The target here is shikimate kinase from Alkalibacterium, the enzyme that phosphorylates shikimate on the route to aromatic amino acids. The binder is a nanobody of 115 residues, and both chains are numbered sequentially.

Target sequence: MTNILLIGLTGSGKTTVGQALSEQLNLTFTDMDAYIEERAGQRIPVLFEKGENHFRELESKACRELAQQSGQVISTGGGAVVRQENHPWLKQDSFIIWLNRPVEQIARDIDTGHRPLLKDGVDRLYALYAKRKDLYAELADLVVDNSGSLEETLELILSQLPETLRKGDKR
Starting nanobody: QVQLVESGGGLVQAGGSLRLSCAASGFITSRAVMYWYRQAPGKEREWVAAIVSKGKREEYADSVKGRFTISRDNAKNTVYLQMNSLKPEDTAVYYCYVFQNGEYWGQGTQVTVSA

The starting design sat across a mostly helical face of the target. In CDR1, R31 reached the backbone of the target's A67 and Q69 and paired with the acidic D93, while V33 and Y35 leaned on W89. Y35 also hydrogen-bonded to the backbone of E85. In CDR2, A50, V52 and E59 covered P88, with E59 also forming a salt bridge to K91. In CDR3, F99 lay against R64, E65, Q68 and W89, and Y97 hydrogen-bonded to R64. The framework helped too, through W47 over Q84, E85 and P88, and D62 bonded to Q84. All the structures and all the outcomes below are computer predictions, judged at the modelled interface; none of this was measured.

The first mutant was A32S + V52I. A32 made only light contact with the target's Q92, and V52 rested on P88. The pair brought a predicted gain, so this mutant became the current lead. I52 now covered P88, K91 and Q92, while S32 still only grazed Q92. R31 lost its bonds to A67 and Q69 and its salt bridge to D93, so the gain came despite a weaker R31. The extra carbon on isoleucine probably gave more greasy surface to set against P88, though the two substitutions were not separated.

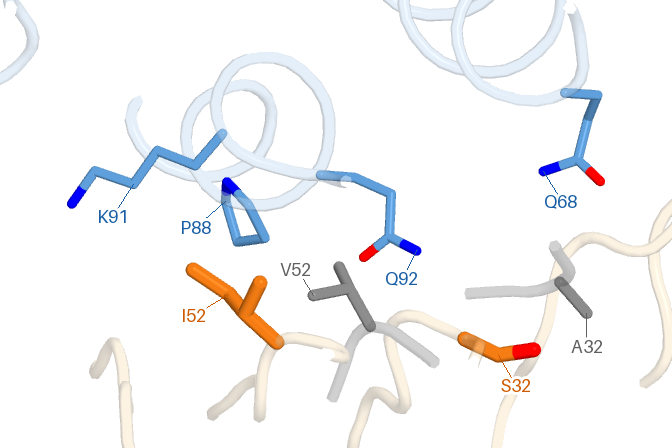
Close-up of V52I and A32S near the target's Q68, P88, K91 and Q92, with the old side chains in gray, the new ones in orange and the target's residues in blue. In every panel, a dashed line is a polar contact in that particular model; a bond that most other predictions lack is treated as absent in the text.

Next came E103→D, in CDR3. E103 lay near the target's R64 with only slight contact. This mutant ranked lower in silico, and the current lead stayed as it was. The model could not place D103 with confidence. Both side chains are negative, so charge alone does not explain the drop, and the contacts do not settle it.

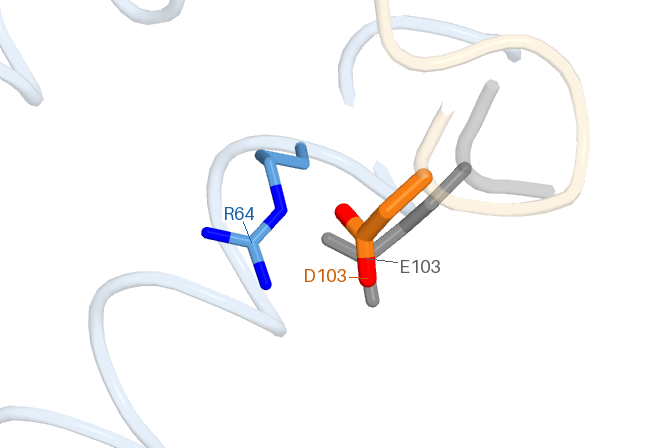
Close-up of E103D beside the target's R64.

The next mutant changed two neighbors in CDR2, S53→I + K54→R. S53 hydrogen-bonded to the target's Q92 through both its backbone and its side chain, and K54 lightly touched D93 and S94. Predicted binding was improved, and the double mutant became the current lead. I53 held no lasting contact with the target, but R54 packed against D93 and formed a salt bridge with it. R31 recovered its bonds to the backbone of A67 and Q69, while Y97 lost its contacts with R64. A likely contributor is the new charge pairing between R54 and D93, but the two substitutions were only tested together.

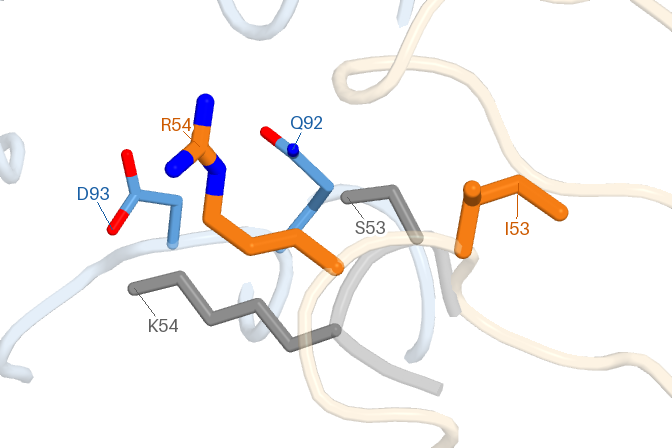
Close-up of K54R and S53I near the target's Q92 and D93, with the old binder laid onto the new pose.

R31→K + R54→Y altered both arginines near D93. R31 bonded to the backbone of A67, Q68 and Q69, packed on S70 and Q92, and shared D93 with R54. The double mutant was far less likely to bind, by the model, and was dropped. Neither new side chain could be placed confidently. Tyrosine has no positive charge to offer D93, which may be part of the problem, but the result can't be assigned to one position.

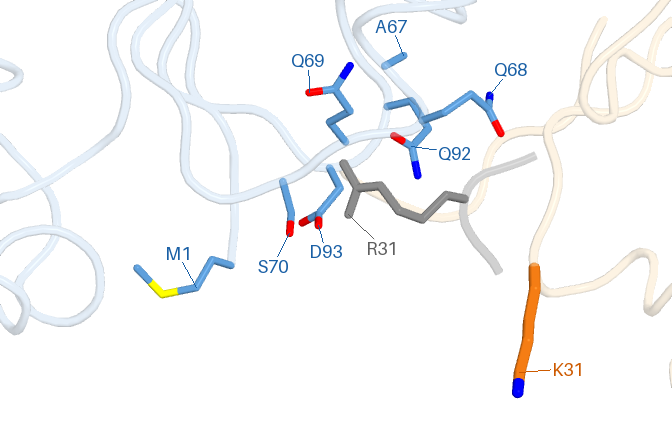
Close-up of R31K near the target's M1, A67, Q68, Q69, S70, Q92 and D93, with the variant laid onto the earlier design's pose.

F99→Y was a single substitution in CDR3, where F99 packed on the target's R64, E65, Q68 and W89. Predicted binding was essentially unchanged, so the current lead was kept. Y99 covered the same four residues. Both side chains are aromatic rings of similar size, which probably explains why the added hydroxyl made so little difference.

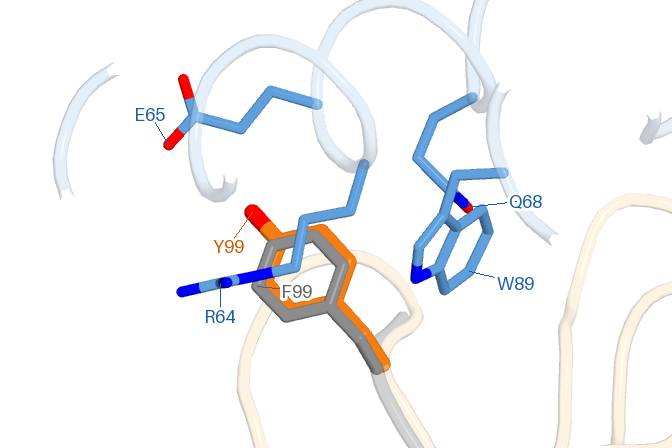
Close-up of F99Y near the target's R64, E65, Q68 and W89.

A four-part mutant followed: T29→S + A50→E + I52→S + R57→Y. T29 brushed Q68, A50 sat on P88, and I52 covered P88, K91 and Q92. R57 packed on K91 even though both carry positive charge. The mutant gave a large predicted loss and went no further. None of the four new side chains had a trustworthy position in the model. Putting an acid and a small polar group where A50 and I52 had met P88 plausibly hurt, although the four changes can't be ranked against each other.

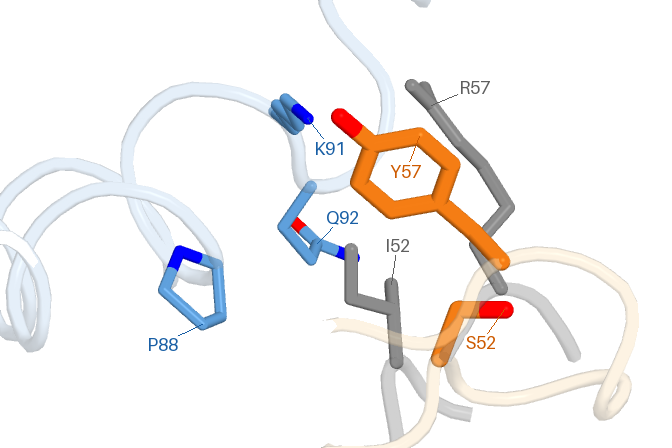
Close-up of R57Y and I52S near the target's P88, K91 and Q92, with the variant laid onto the earlier design's pose.

G55→N, also in CDR2, changed a residue that had no steady contact with the target. This mutant outperformed the current lead in silico and replaced it. N55 made no steady contact either, so the interface offers no explanation for the gain.

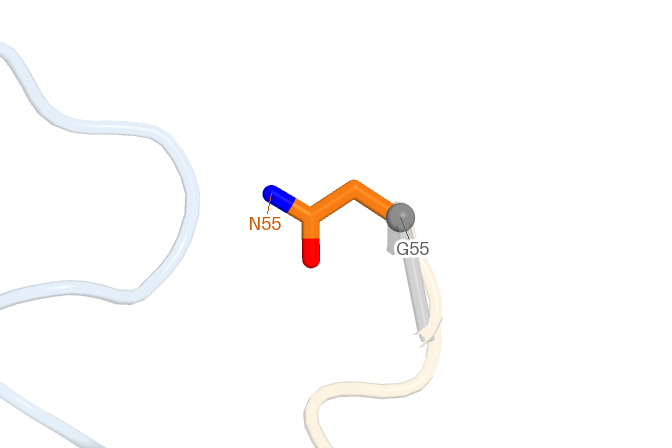
Close-up of G55N, where no target residue is close enough to be drawn.

The next mutant combined R31→A + S32→F + R54→N + E59→F. R31 and R54 both paired with D93, and R31 also held the backbone of A67, Q68 and Q69. S32 skimmed W89, while E59 packed on P88 and bridged to K91. Predicted binding was sharply reduced, and the current lead stood. A31 and F32 each only grazed Q92, and N54 had no steady contact. F59 did pack on H87, P88 and K91, but I52 lost its hold on P88. A fair inference is that removing charges opposite D93 and K91 cost more than the new aromatic surface returned.

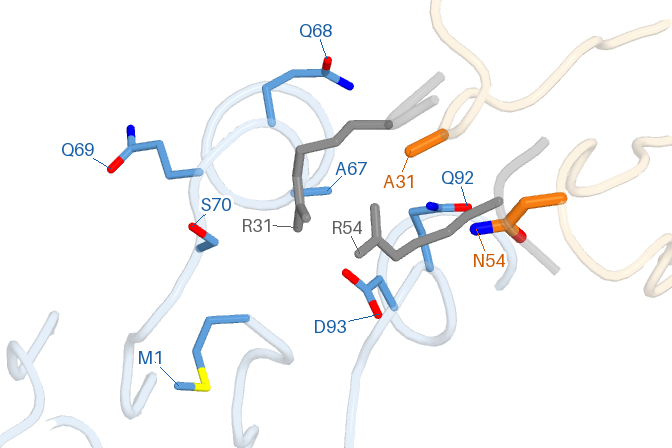
Close-up of R31A and R54N near the target's M1, A67, Q68, Q69, S70, Q92 and D93.

K56→D + N101→G + G102→E + E103→D spanned CDR2 and CDR3. K56, N101 and G102 had no steady contact with the target, while E103 formed a salt bridge with R64. The combination ranked higher than the current lead and took its place. D103 kept the salt bridge to R64, G101 lightly touched Q68, and D56 and E102 stayed clear of the target. E103→D had scored poorly alone in an earlier background, so its effect seems to depend on its surroundings. The contacts don't show which of the four helped.

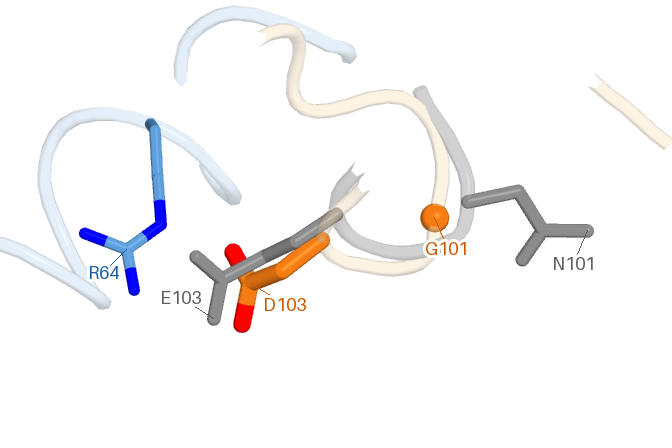
Close-up of E103D and N101G near the target's R64.

T29→S + S32→A + I52→A + F99→Y came next. T29 brushed Q68, S32 lightly touched Q68 and W89, I52 covered P88, K91 and Q92, and F99 sat on R64, E65, Q68 and W89. The model put this mutant far below the current lead, which was retained. Y99 kept all its contacts, but A52 was left with a faint touch on Q92. R31 no longer packed on S70 or D93, and V33 lost Q92. Shrinking I52 removed greasy surface from P88 and is a reasonable suspect, though not an isolated one.

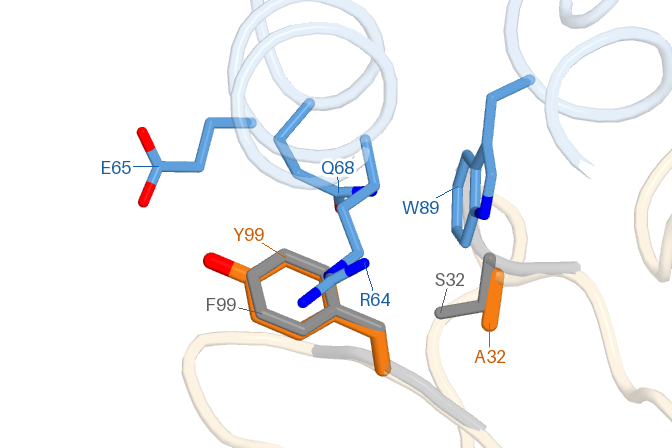
Close-up of F99Y and S32A near the target's R64, E65, Q68 and W89.

R31→N + D103→E paired a CDR1 change with one in CDR3. R31 bonded to the backbone of A67, Q68 and Q69 and bridged to D93, while D103 bridged to R64. Predicted binding held level, and the current lead was not replaced. N31 gave up the salt bridge to D93 but still bonded to Q68, through its backbone and its side chain, and its backbone also reached Q92. E103 preserved the bridge to R64. Asparagine is polar enough to keep some hydrogen bonding, which may have softened the loss of charge.

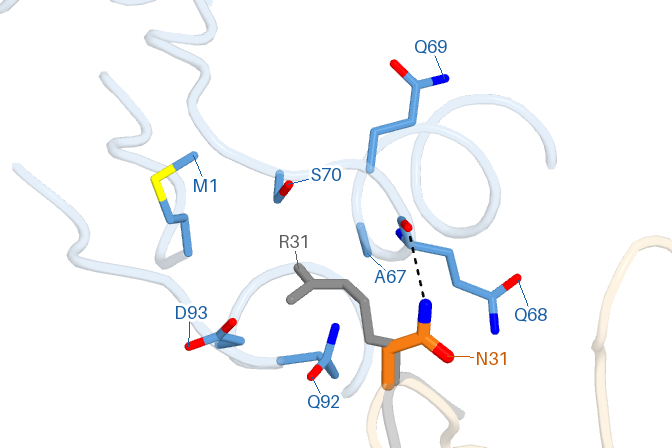
Close-up of R31N near the target's M1, A67, Q68, Q69, S70, Q92 and D93.

Y35→N was a single substitution in CDR1. Y35 hydrogen-bonded to W89 and to the backbone of E85, and packed on P88 and W89. The mutant was more likely to bind, by the model, and became the current lead. That is surprising from the contacts at position 35, since N35 only skimmed P88 and W89. Elsewhere, the R31 backbone bonded to Q92, W47 packed on P88, and the D62 backbone bonded to Q84, while R57 lost its packing on K91. Those neighboring contacts may have compensated, but they don't fully account for the gain.

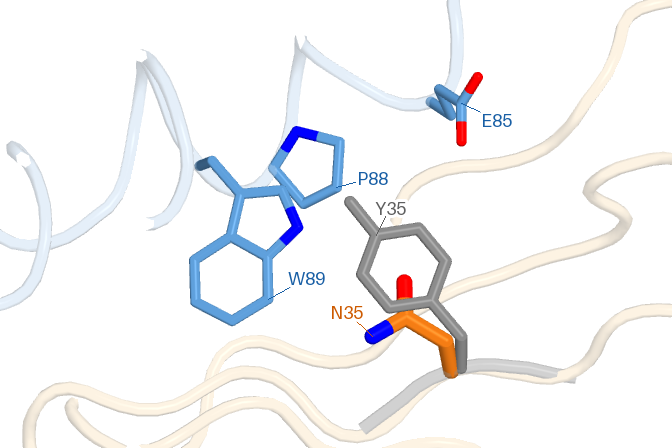
Close-up of Y35N near the target's E85, P88 and W89.

Y97→H + F99→Y altered two aromatic residues in CDR3. Y97 packed on R64 and hydrogen-bonded to it, and F99 covered R64, E65, Q68 and W89. The double mutant came out about even with the current lead, which stayed in place. H97 made only slight contact with R64 and W89, while Y99 kept the full set. With the aromatic surface at 99 intact, the weaker contact at 97 seems to have been tolerated.

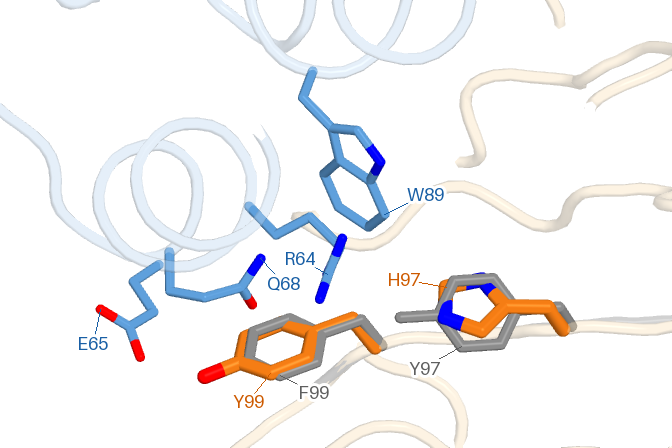
Close-up of F99Y and Y97H near the target's R64, E65, Q68 and W89.

I52→K tested position 52 alone. I52 packed on P88, K91 and Q92. The result was a large predicted loss, and the mutant was set aside. K52 stayed near the same three residues but touched them only lightly, and R31 lost its bonds to Q68 and its packing on S70. Swapping a greasy side chain for a positive one beside P88 and the equally positive K91 is a likely cause.

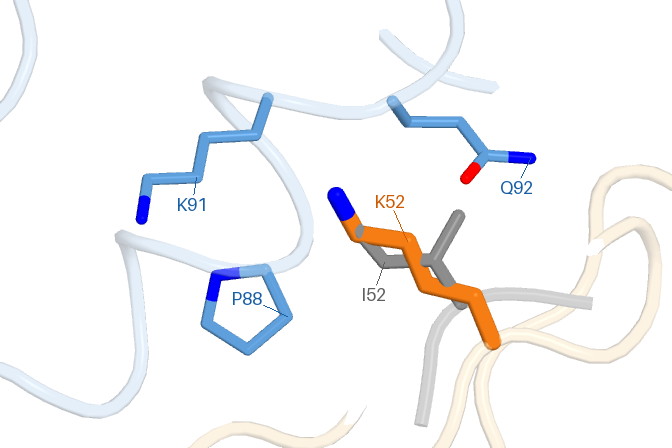
Close-up of I52K near the target's P88, K91 and Q92.

G101→A, in CDR3, replaced a glycine that just reached Q68. The model saw no real difference, and the current lead remained. A101 had no steady contact with the target. Such a small change at the edge of the interface probably had little to act on.

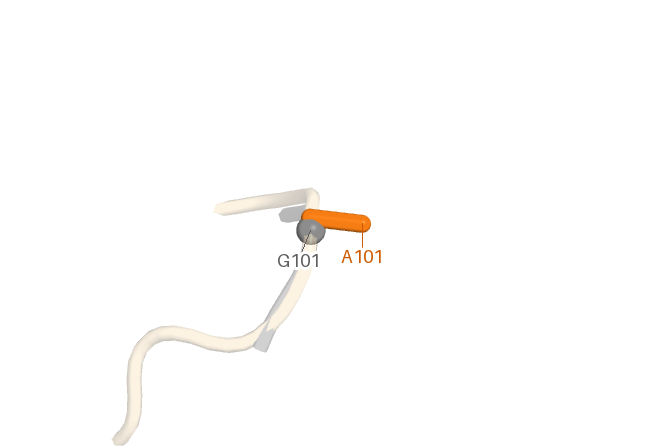
Close-up of G101A, where no target residue is close enough to be drawn.

V33→F + R54→N + Y97→E + F99→Y touched all three CDRs. V33 packed on P88, W89 and Q92, R54 bridged to D93, Y97 bonded to R64, and F99 covered R64, E65, Q68 and W89. This mutant underperformed badly in silico, leaving the current lead unchanged. F33 kept the contacts of V33, and E97 formed a salt bridge with R64. However, N54 only brushed Q92, Y99 lost E65 and Q68, and R31 lost its bonds to Q68. Losing the positive charge opposite D93 probably contributed, and the new bridge at R64 did not make up for the combined changes.

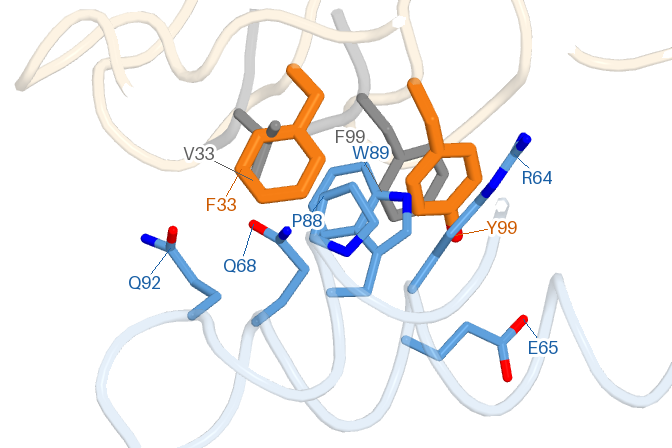
Close-up of F99Y and V33F near the target's R64, E65, Q68, P88, W89 and Q92.

The overall best was therefore the Y35→N mutant, which carried A32S, Y35N, V52I, S53I, K54R, G55N, K56D, N101G, G102E and E103D relative to the start. It ranked far higher than the starting design, with a confidently predicted interface.

Best design: QVQLVESGGGLVQAGGSLRLSCAASGFITSRSVMNWYRQAPGKEREWVAAIIIRNDREEYADSVKGRFTISRDNAKNTVYLQMNSLKPEDTAVYYCYVFQGEDYWGQGTQVTVSA

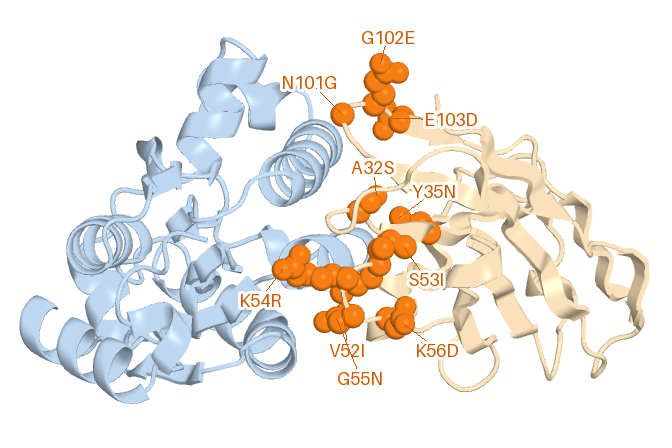
The whole final complex, with the target in pale blue, the binder in pale orange and the side chains that differ from the start as orange spheres.

So what does this target want from a binder, as far as the predictions go? The clearest preference is at position 52, which faces P88, K91 and Q92. It favors a greasy, branched side chain such as isoleucine. Lysine alone was strongly disfavored there, and serine and alanine both appeared in mutants that fell hard. A50 sits on P88 as well, and a small, uncharged residue looks the safer choice, though glutamate was only tried in company.

Near D93, the predictions favor a positive charge at position 54. Arginine arrived in a winning pair, and every mutant that removed it did much worse, always alongside other changes. R31 adds bonds to the A67–Q69 backbone, but its importance is less certain: lysine and alanine appeared in poor combinations, while asparagine held level in another. Glutamate at 59 suits K91, and replacing it is a risk that hasn't been isolated.

In CDR3, position 99 wants an aromatic ring against R64, E65, Q68 and W89, and phenylalanine and tyrosine were equivalent when swapped alone. An acid at 103 can pair with R64, but the choice between aspartate and glutamate depended on the background. Position 97 appears more forgiving, since histidine was tolerated alongside Y99.

Contacts are not the whole story, either. N35 was favored over a tyrosine that touched far more of the target, and N55 helped without touching it at all. The predictions favor protecting the greasy patch over P88 and the charge pairs at D93 and K91, avoiding positive charge at 52, and testing quieter positions one at a time.